# Fitting a minibinder to a Deferribacter oxidoreductase domain

How do you grip a patch of protein that is mostly oily but interrupted by charges and loop backbone? Covering nonpolar side chains releases water, while covering a polar group is costly unless it finds a new partner. That is the problem at this site on a pyruvate/ketoisovalerate oxidoreductase catalytic domain-containing protein from Deferribacter.

All structures here are computed, and every effect on binding is a model's judgment of the interface, not a measurement.

Target sequence: MKGVICGKGGQGVITLNRQIGTVLSNFGEKIISAETHGMAMRGGSVSTFLKVGDFYSANFGSEEADFIISTDKDEFFSNLQFLKSDGVAIINSNEKIEYSNANIVTVDATNLSLKLFSNPKYTNWFLFFIFFKVFRERFEFDNIVKIVINYKMLINDILEKVLKEI

Starting binder: MIKKILKMIEKILKSPPNDSDRIVMTVVATFVLVVIIEILEVKIEQREKEKKKVKDEDEREDIEEEIEELEKLLRQTKKLLKIVLR

Co-folded model of the target and the binder:
Amino acid sequence: MKGVICGKGGQGVITLNRQIGTVLSNFGEKIISAETHGMAMRGGSVSTFLKVGDFYSANFGSEEADFIISTDKDEFFSNLQFLKSDGVAIINSNEKIEYSNANIVTVDATNLSLKLFSNPKYTNWFLFFIFFKVFRERFEFDNIVKIVINYKMLINDILEKVLKEI
Amino acid sequence: MIKKILKMIEKILKSPPNDSDRIVMTVVATFVLVVIIEILEVKIEQREKEKKKVKDEDEREDIEEEIEELEKLLRQTKKLLKIVLR
Repeated sequence: MKGVICGKGGQGVITLNRQIGTVLSNFGEKIISAETHGMAMRGGSVSTFLKVGDFYSANFGSEEADFIISTDKDEFFSNLQFLKSDGVAIINSNEKIEYSNANIVTVDATNLSLKLFSNPKYTNWFLFFIFFKVFRERFEFDNIVKIVINYKMLINDILEKVLKEI
Repeated sequence: MIKKILKMIEKILKSPPNDSDRIVMTVVATFVLVVIIEILEVKIEQREKEKKKVKDEDEREDIEEEIEELEKLLRQTKKLLKIVLR
């Protein structure tokens, strides 16, 4: 399985790539990850590339990706060349996005994070769970959730605030 | 607050959304339930450690009652998560 995780600097693209890679390693998958396009400036484009399974290089051609996860709608379009025909796109957007050659899932994950936690910091966790729910035929979703719970992956980012509310 | 959140999730599961919203609704419910589970497990562990340090029997009983309430909530939360993951 091959994918792109993209967005703008400061939107947690690299963190999301790491979170997915960590869970898949604990699930028993072989992971290769690479960053390309070195613009790390605030507001600049960030792209990461993920290969899951028996792969031996980070090389990534056009129309090879099974999925794109984008934290920003414009960065989805900037990375669209990598998406294979009938590939999956998971996009953080407050607007519905239509594209005939892809299976699009849009979610206003920033708004969900703000509504639930008064902080946009957790936006990427919604994209994380959507990814695993969409690919539940390859990754058993209940087992992914058990891994997240066993390693307390959510509480490390939100423990102090939610504990005060309980 | 946890009891109110659990009741909201239970109500949503009884009135399923249309197919286009089902993935997002499932994910939101899963995320919230996982956060609650992780918090409850940490709180129970913390209170178990505090119980071992307390010598006053009345204070120890109060801590034990809190642990029992937290464990009940944890079981209810895990039950709802199992339903959501089906």

The 86-residue binder lays its second helix across the site. Changes are always to the binder, and every residue numbered above 100 belongs to the target. Each design is built from, and compared with, the best design so far.

## Design 1: F31Y+L85E

F31 sits mid-interface against the target's F117, W125, F126, F129 and L154. L85, on the third helix, touches F141, D142 and V145. Is binding better or worse with F31Y+L85E?

Prediction: Far worse.

The model cannot place the binder reliably. Burying a hydroxyl among aromatic rings could be costly, as could putting a negative charge beside D142.

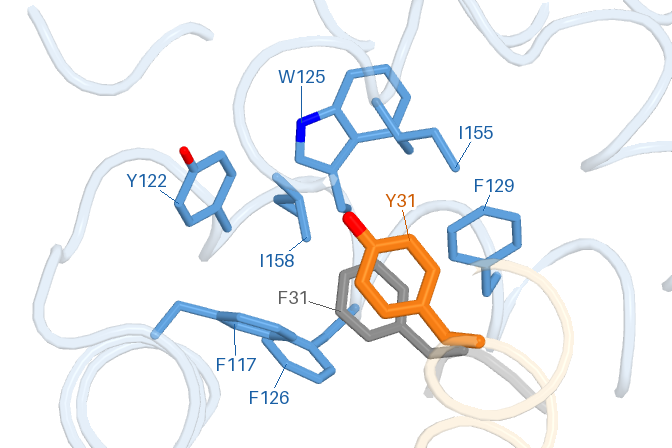
F31Y near the target's F117, W125, F126 and F129, with the old side chain gray, the new one orange and target residues blue. Only one of the repeated predictions is pictured each time, with dashes for its possible hydrogen bonds; the discussion ignores those that don't recur across predictions.

## Design 2: I23F

I23, early in the second helix, touches only K133. Suppose we can only afford variants that improve binding. Does I23F qualify?

Prediction: It qualifies; binding goes up.

F23 keeps K133 and adds I130, although T30 and V32 lose some contacts. The larger ring probably covers more nonpolar surface, including the lysine's hydrocarbon stem. I23F is carried forward.

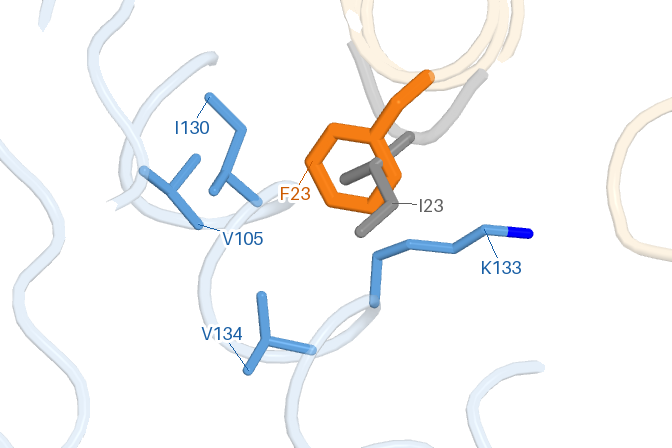
I23F beside the target's I130, K133 and V134.

## Design 3: F31R+I39T

F31's aromatic neighbors now include Y122, while I39, two turns along, just grazes I155. Does the binder hold on any differently with F31R+I39T?

Prediction: Yes, it holds on far less well.

No dependable binding pose emerges. Arginine's charge in an oily pocket is the likelier cause, but threonine's effect is not tested separately.

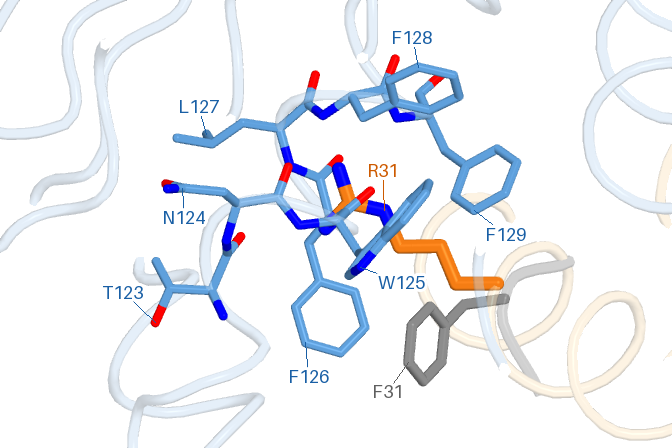
F31R laid onto the earlier pose, near the target's W125, F126 and F129.

## Design 4: E38I+E41T

E38 rests against I149, K152, L154 and I155 and hydrogen-bonds to the loop backbone of M153, L154 and I155. E41 forms a salt bridge with K152. Would skipping E38I+E41T mean missing a better binder?

Prediction: No, binding declines steeply.

The binder's position becomes uncertain. Isoleucine's side chain cannot hydrogen-bond and threonine cannot form a salt bridge, so either loss might matter.

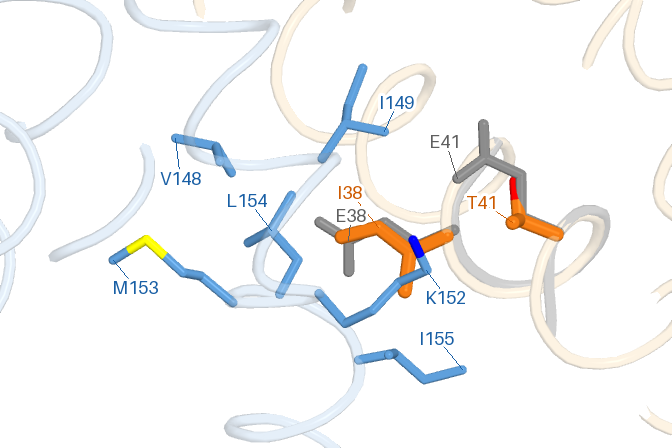
E38I+E41T laid onto the earlier pose, near the target's I149 and K152 to I155.

## Design 5: I37F

I37, on the second helix, touches I149 alone. If we introduce I37F, does binding go down?

Prediction: Yes, it drops.

The ring finds no partner beyond I149. Contacts shift elsewhere, and E38 loses its hydrogen bond to M153, so the extra bulk may nudge the helix out of position.

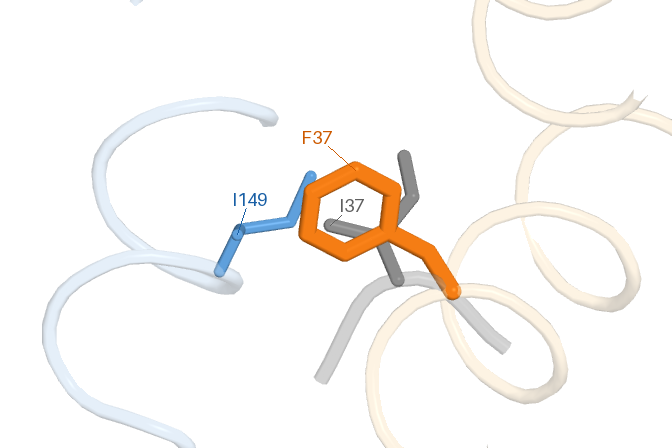
I37F beside the target's I149.

## Design 6: V24I+F31V

V24 touches L112, and F31 lies in its aromatic pocket. Would V24I+F31V bind more weakly or more strongly than the best design so far?

Prediction: More strongly, most likely.

I24 only brushes V107 and I130. V31 keeps F117, F126 and F129 but gives up Y122, W125 and L154, while nearby V35 gains F117. A smaller nonpolar side chain may let the helix settle better, though neither change can claim the credit alone. Both are kept.

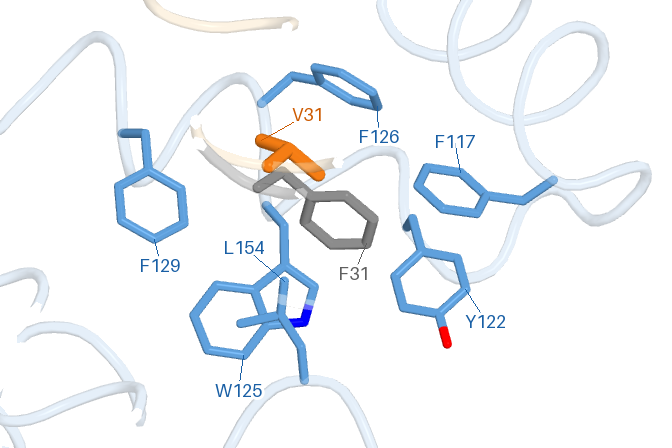
F31V among the target's F117, W125, F126 and F129.

## Design 7: E38Q+E41F

E38 still hydrogen-bonds to the loop, and E41 pairs with K152. Does E38Q+E41F help or hurt binding?

Prediction: It hurts a great deal.

The model finds no convincing complex. Glutamine can hydrogen-bond, but may be a poorer partner than glutamate for backbone NH groups. The salt bridge also goes, so the cause is ambiguous.

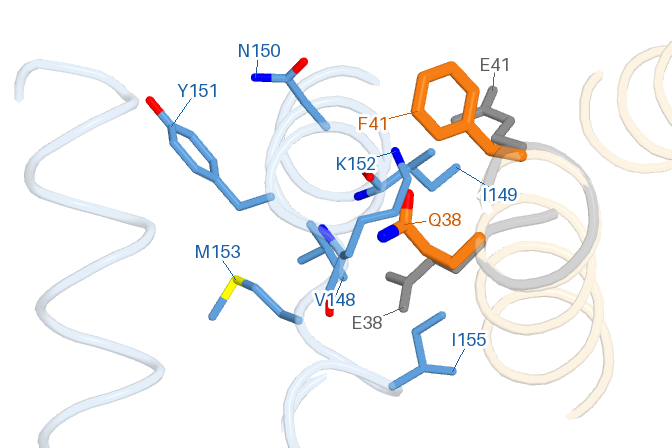
E38Q+E41F laid onto the earlier pose, near the target's I149, K152, M153 and I155.

## Design 8: F23L+E66D

F23 now touches I130, K133 and V134. E66, on the third helix, has no lasting target contact. Does F23L+E66D make the cut as an improvement?

Prediction: It doesn't; binding is about level.

L23 meets V105 and K133, I24 firms up against V107 and I130, and D66 stays clear of the target. This suggests that position 23 need not be aromatic. Neither change is kept.

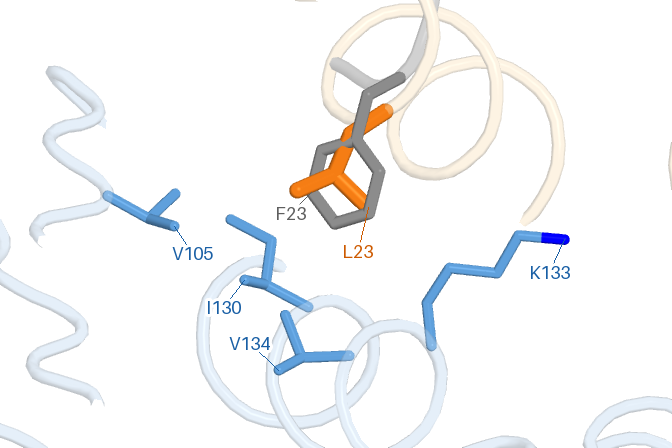
F23L near the target's V105, I130, K133 and V134.

## Design 9: P17M+Q46V

P17 lies in a loop without steady target contact. Q46, farther along the second helix, touches L163 and hydrogen-bonds to its backbone. Does P17M+Q46V alter the binder's grip?

Prediction: Yes, it holds on better.

V46 gives up the hydrogen bond but touches both L163 and I166, while M17 has no steady partner. Added nonpolar contact plausibly explains the gain, though an indirect effect of M17 remains possible. Both changes are carried forward.

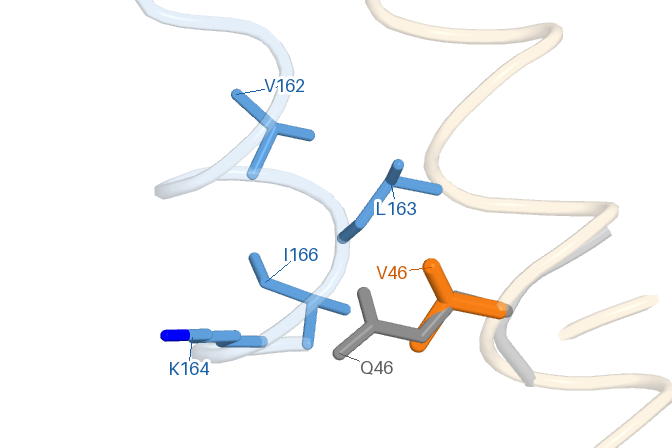
Q46V beside the target's L163 and I166.

## Design 10: E38I

E38 retains its hydrogen bonds to the M153 to I155 backbone. Would we overlook a better binder by leaving out E38I?

Prediction: No, binding falls sharply.

This change alone leaves the model unsure where the binder sits. Despite the oily neighbors, the loop backbone appears to need a polar partner. That could also account for design 4.

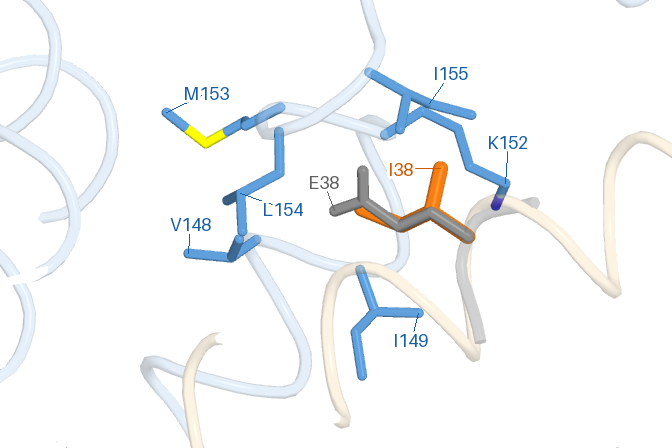
E38I laid onto the earlier pose, near the target's I149 and K152 to I155.

## Design 11: S15L+E38I

S15 is a loop residue with no steady target contact, and E38 faces the target's loop. Does binding go down with S15L+E38I?

Prediction: Yes, a long way.

There is no reliable pose. E38I is probably enough to explain this, so we learn little about S15L.

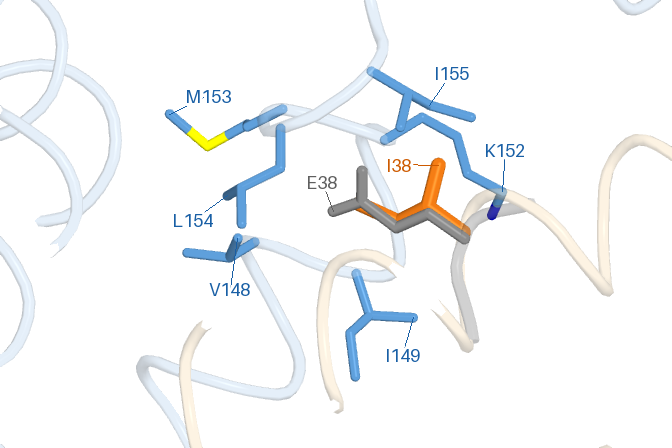
E38I from this pair, laid onto the earlier pose near the target's K152 to I155.

## Design 12: R22P+E38I

R22, early in the second helix, makes no lasting target contact, while E38 bonds to the loop. Is R22P+E38I a weaker or a stronger binder?

Prediction: Much weaker, most likely.

Placement is again uncertain. Proline can disrupt a helix, but the loss of E38 would seem sufficient.

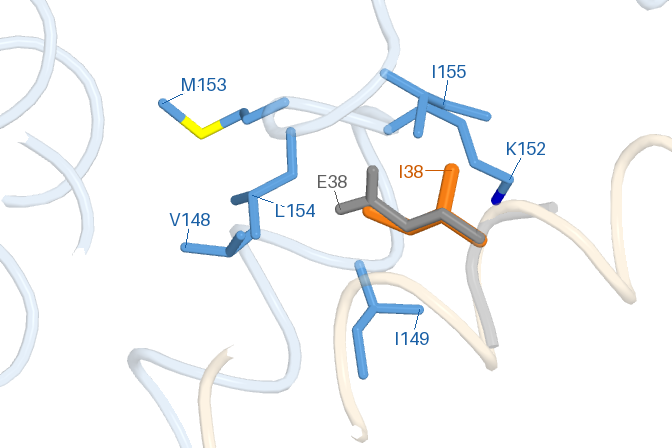
E38I from this pair, laid onto the earlier pose near the target's I149 and K152 to I155.

## Design 13: E38I+R47K

Besides replacing the loop-binding E38, this design changes R47, which lightly brushes I166 from the second helix. Is binding better or worse with E38I+R47K?

Prediction: Far worse.

The complex cannot be modelled with confidence. Trading one positive side chain for another presumably cannot replace E38's hydrogen bonds.

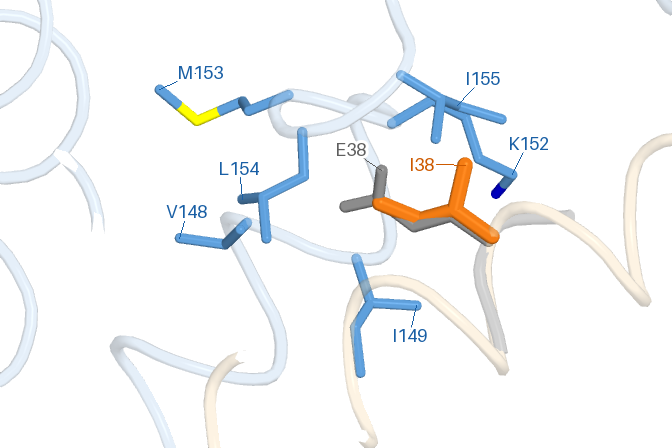
E38I from this pair, laid onto the earlier pose beside the target's M153, L154 and I155.

## Design 14: V35Q

V35, a turn beyond V31, nestles against F117, Y122 and L154. If only tighter binders earn a place, does V35Q get one?

Prediction: It doesn't; binding plunges.

The model no longer settles on a pose. Glutamine is longer and polar, and its amide would probably be buried without good partners.

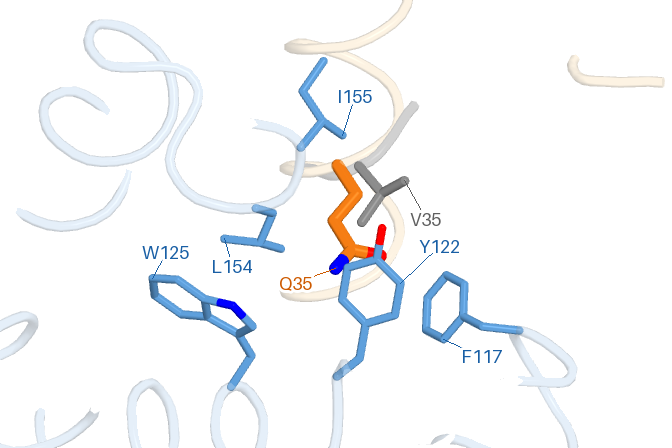
V35Q laid onto the earlier pose, near the target's F117, Y122 and L154.

## Design 15: L85M

L85 reaches from the third helix to F141, D142 and V145. Does the binder hold on any differently with L85M?

Prediction: Not really; about the same as before.

M85 touches the same residues, and T30 regains F141. Similar size and nonpolar character likely make the two interchangeable here. L85 stays.

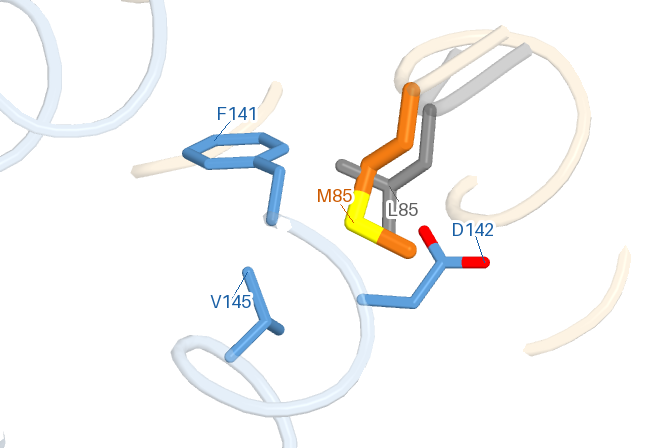
L85M beside the target's F141, D142 and V145.

## Design 16: F23Q+I24V

F23 covers I130, K133 and V134, and I24 touches V107. Would passing over F23Q+I24V cost us a better binder?

Prediction: No, binding declines heavily.

Q23 only skims K133 and R136, and V24 has no steady contact. Farther along, V28, I39 and V42 lose contacts, while T30 and L81 gain some. Earlier designs tolerated valine at 24, so polar Q23 is the stronger suspect, though it is not isolated.

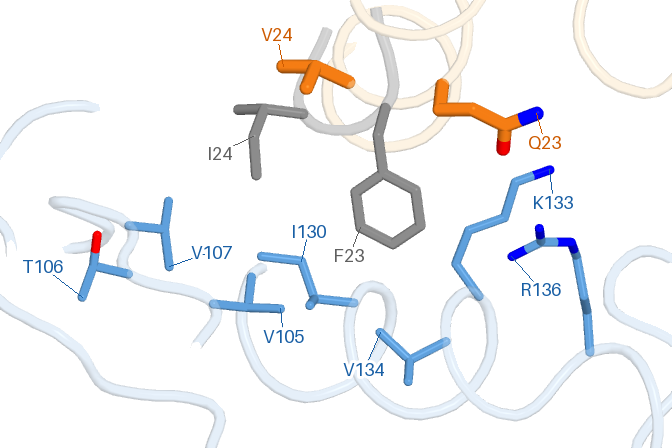
F23Q+I24V near the target's V107, I130, K133, V134 and R136.

## What this target wants

The best overall is design 9, carrying P17M+I23F+V24I+F31V+Q46V. It is predicted to bind far better than the starting binder, with a confidently modelled interface.

Final binder: MIKKILKMIEKILKSPMNDSDRFIMTVVATVVLVVIIEILEVKIEVREKEKKKVKDEDEREDIEEEIEELEKLLRQTKKLLKIVLR

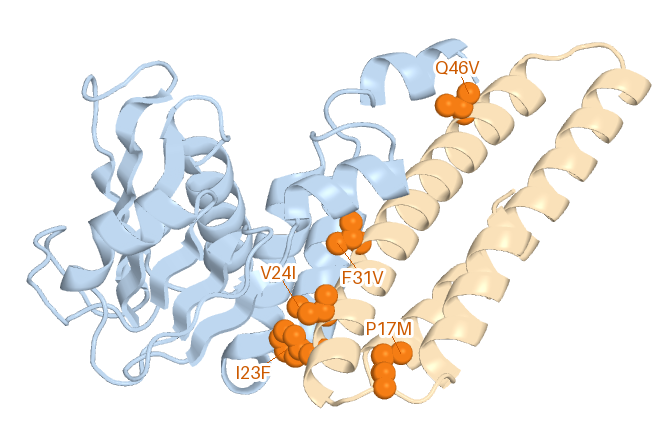
The final complex, with the target pale blue, the binder pale orange and side chains that differ from the start as orange spheres.

The predictions favor a largely nonpolar face on the binder's second helix, with a polar anchor at E38. That glutamate hydrogen-bonds to the backbone of M153 to I155, and every design replacing it fares far worse. E41's salt bridge to K152 looks worth keeping, though E41 is never changed alone.

In the center, the predictions favor compact nonpolar side chains such as V31 and V35 against the target's aromatic cluster. Toward the ends, they favor phenylalanine or leucine at 23, near K133, and valine at 46, against L163 and I166, with the caveat that V46 arrives together with M17. On the third helix, leucine or methionine suits position 85.

Avoid glutamine at 35, phenylalanine at 37 and isoleucine at 38, each predicted to weaken binding on its own. Polar or charged side chains at 23, 31 and 85 also look risky, although that evidence comes only from paired changes.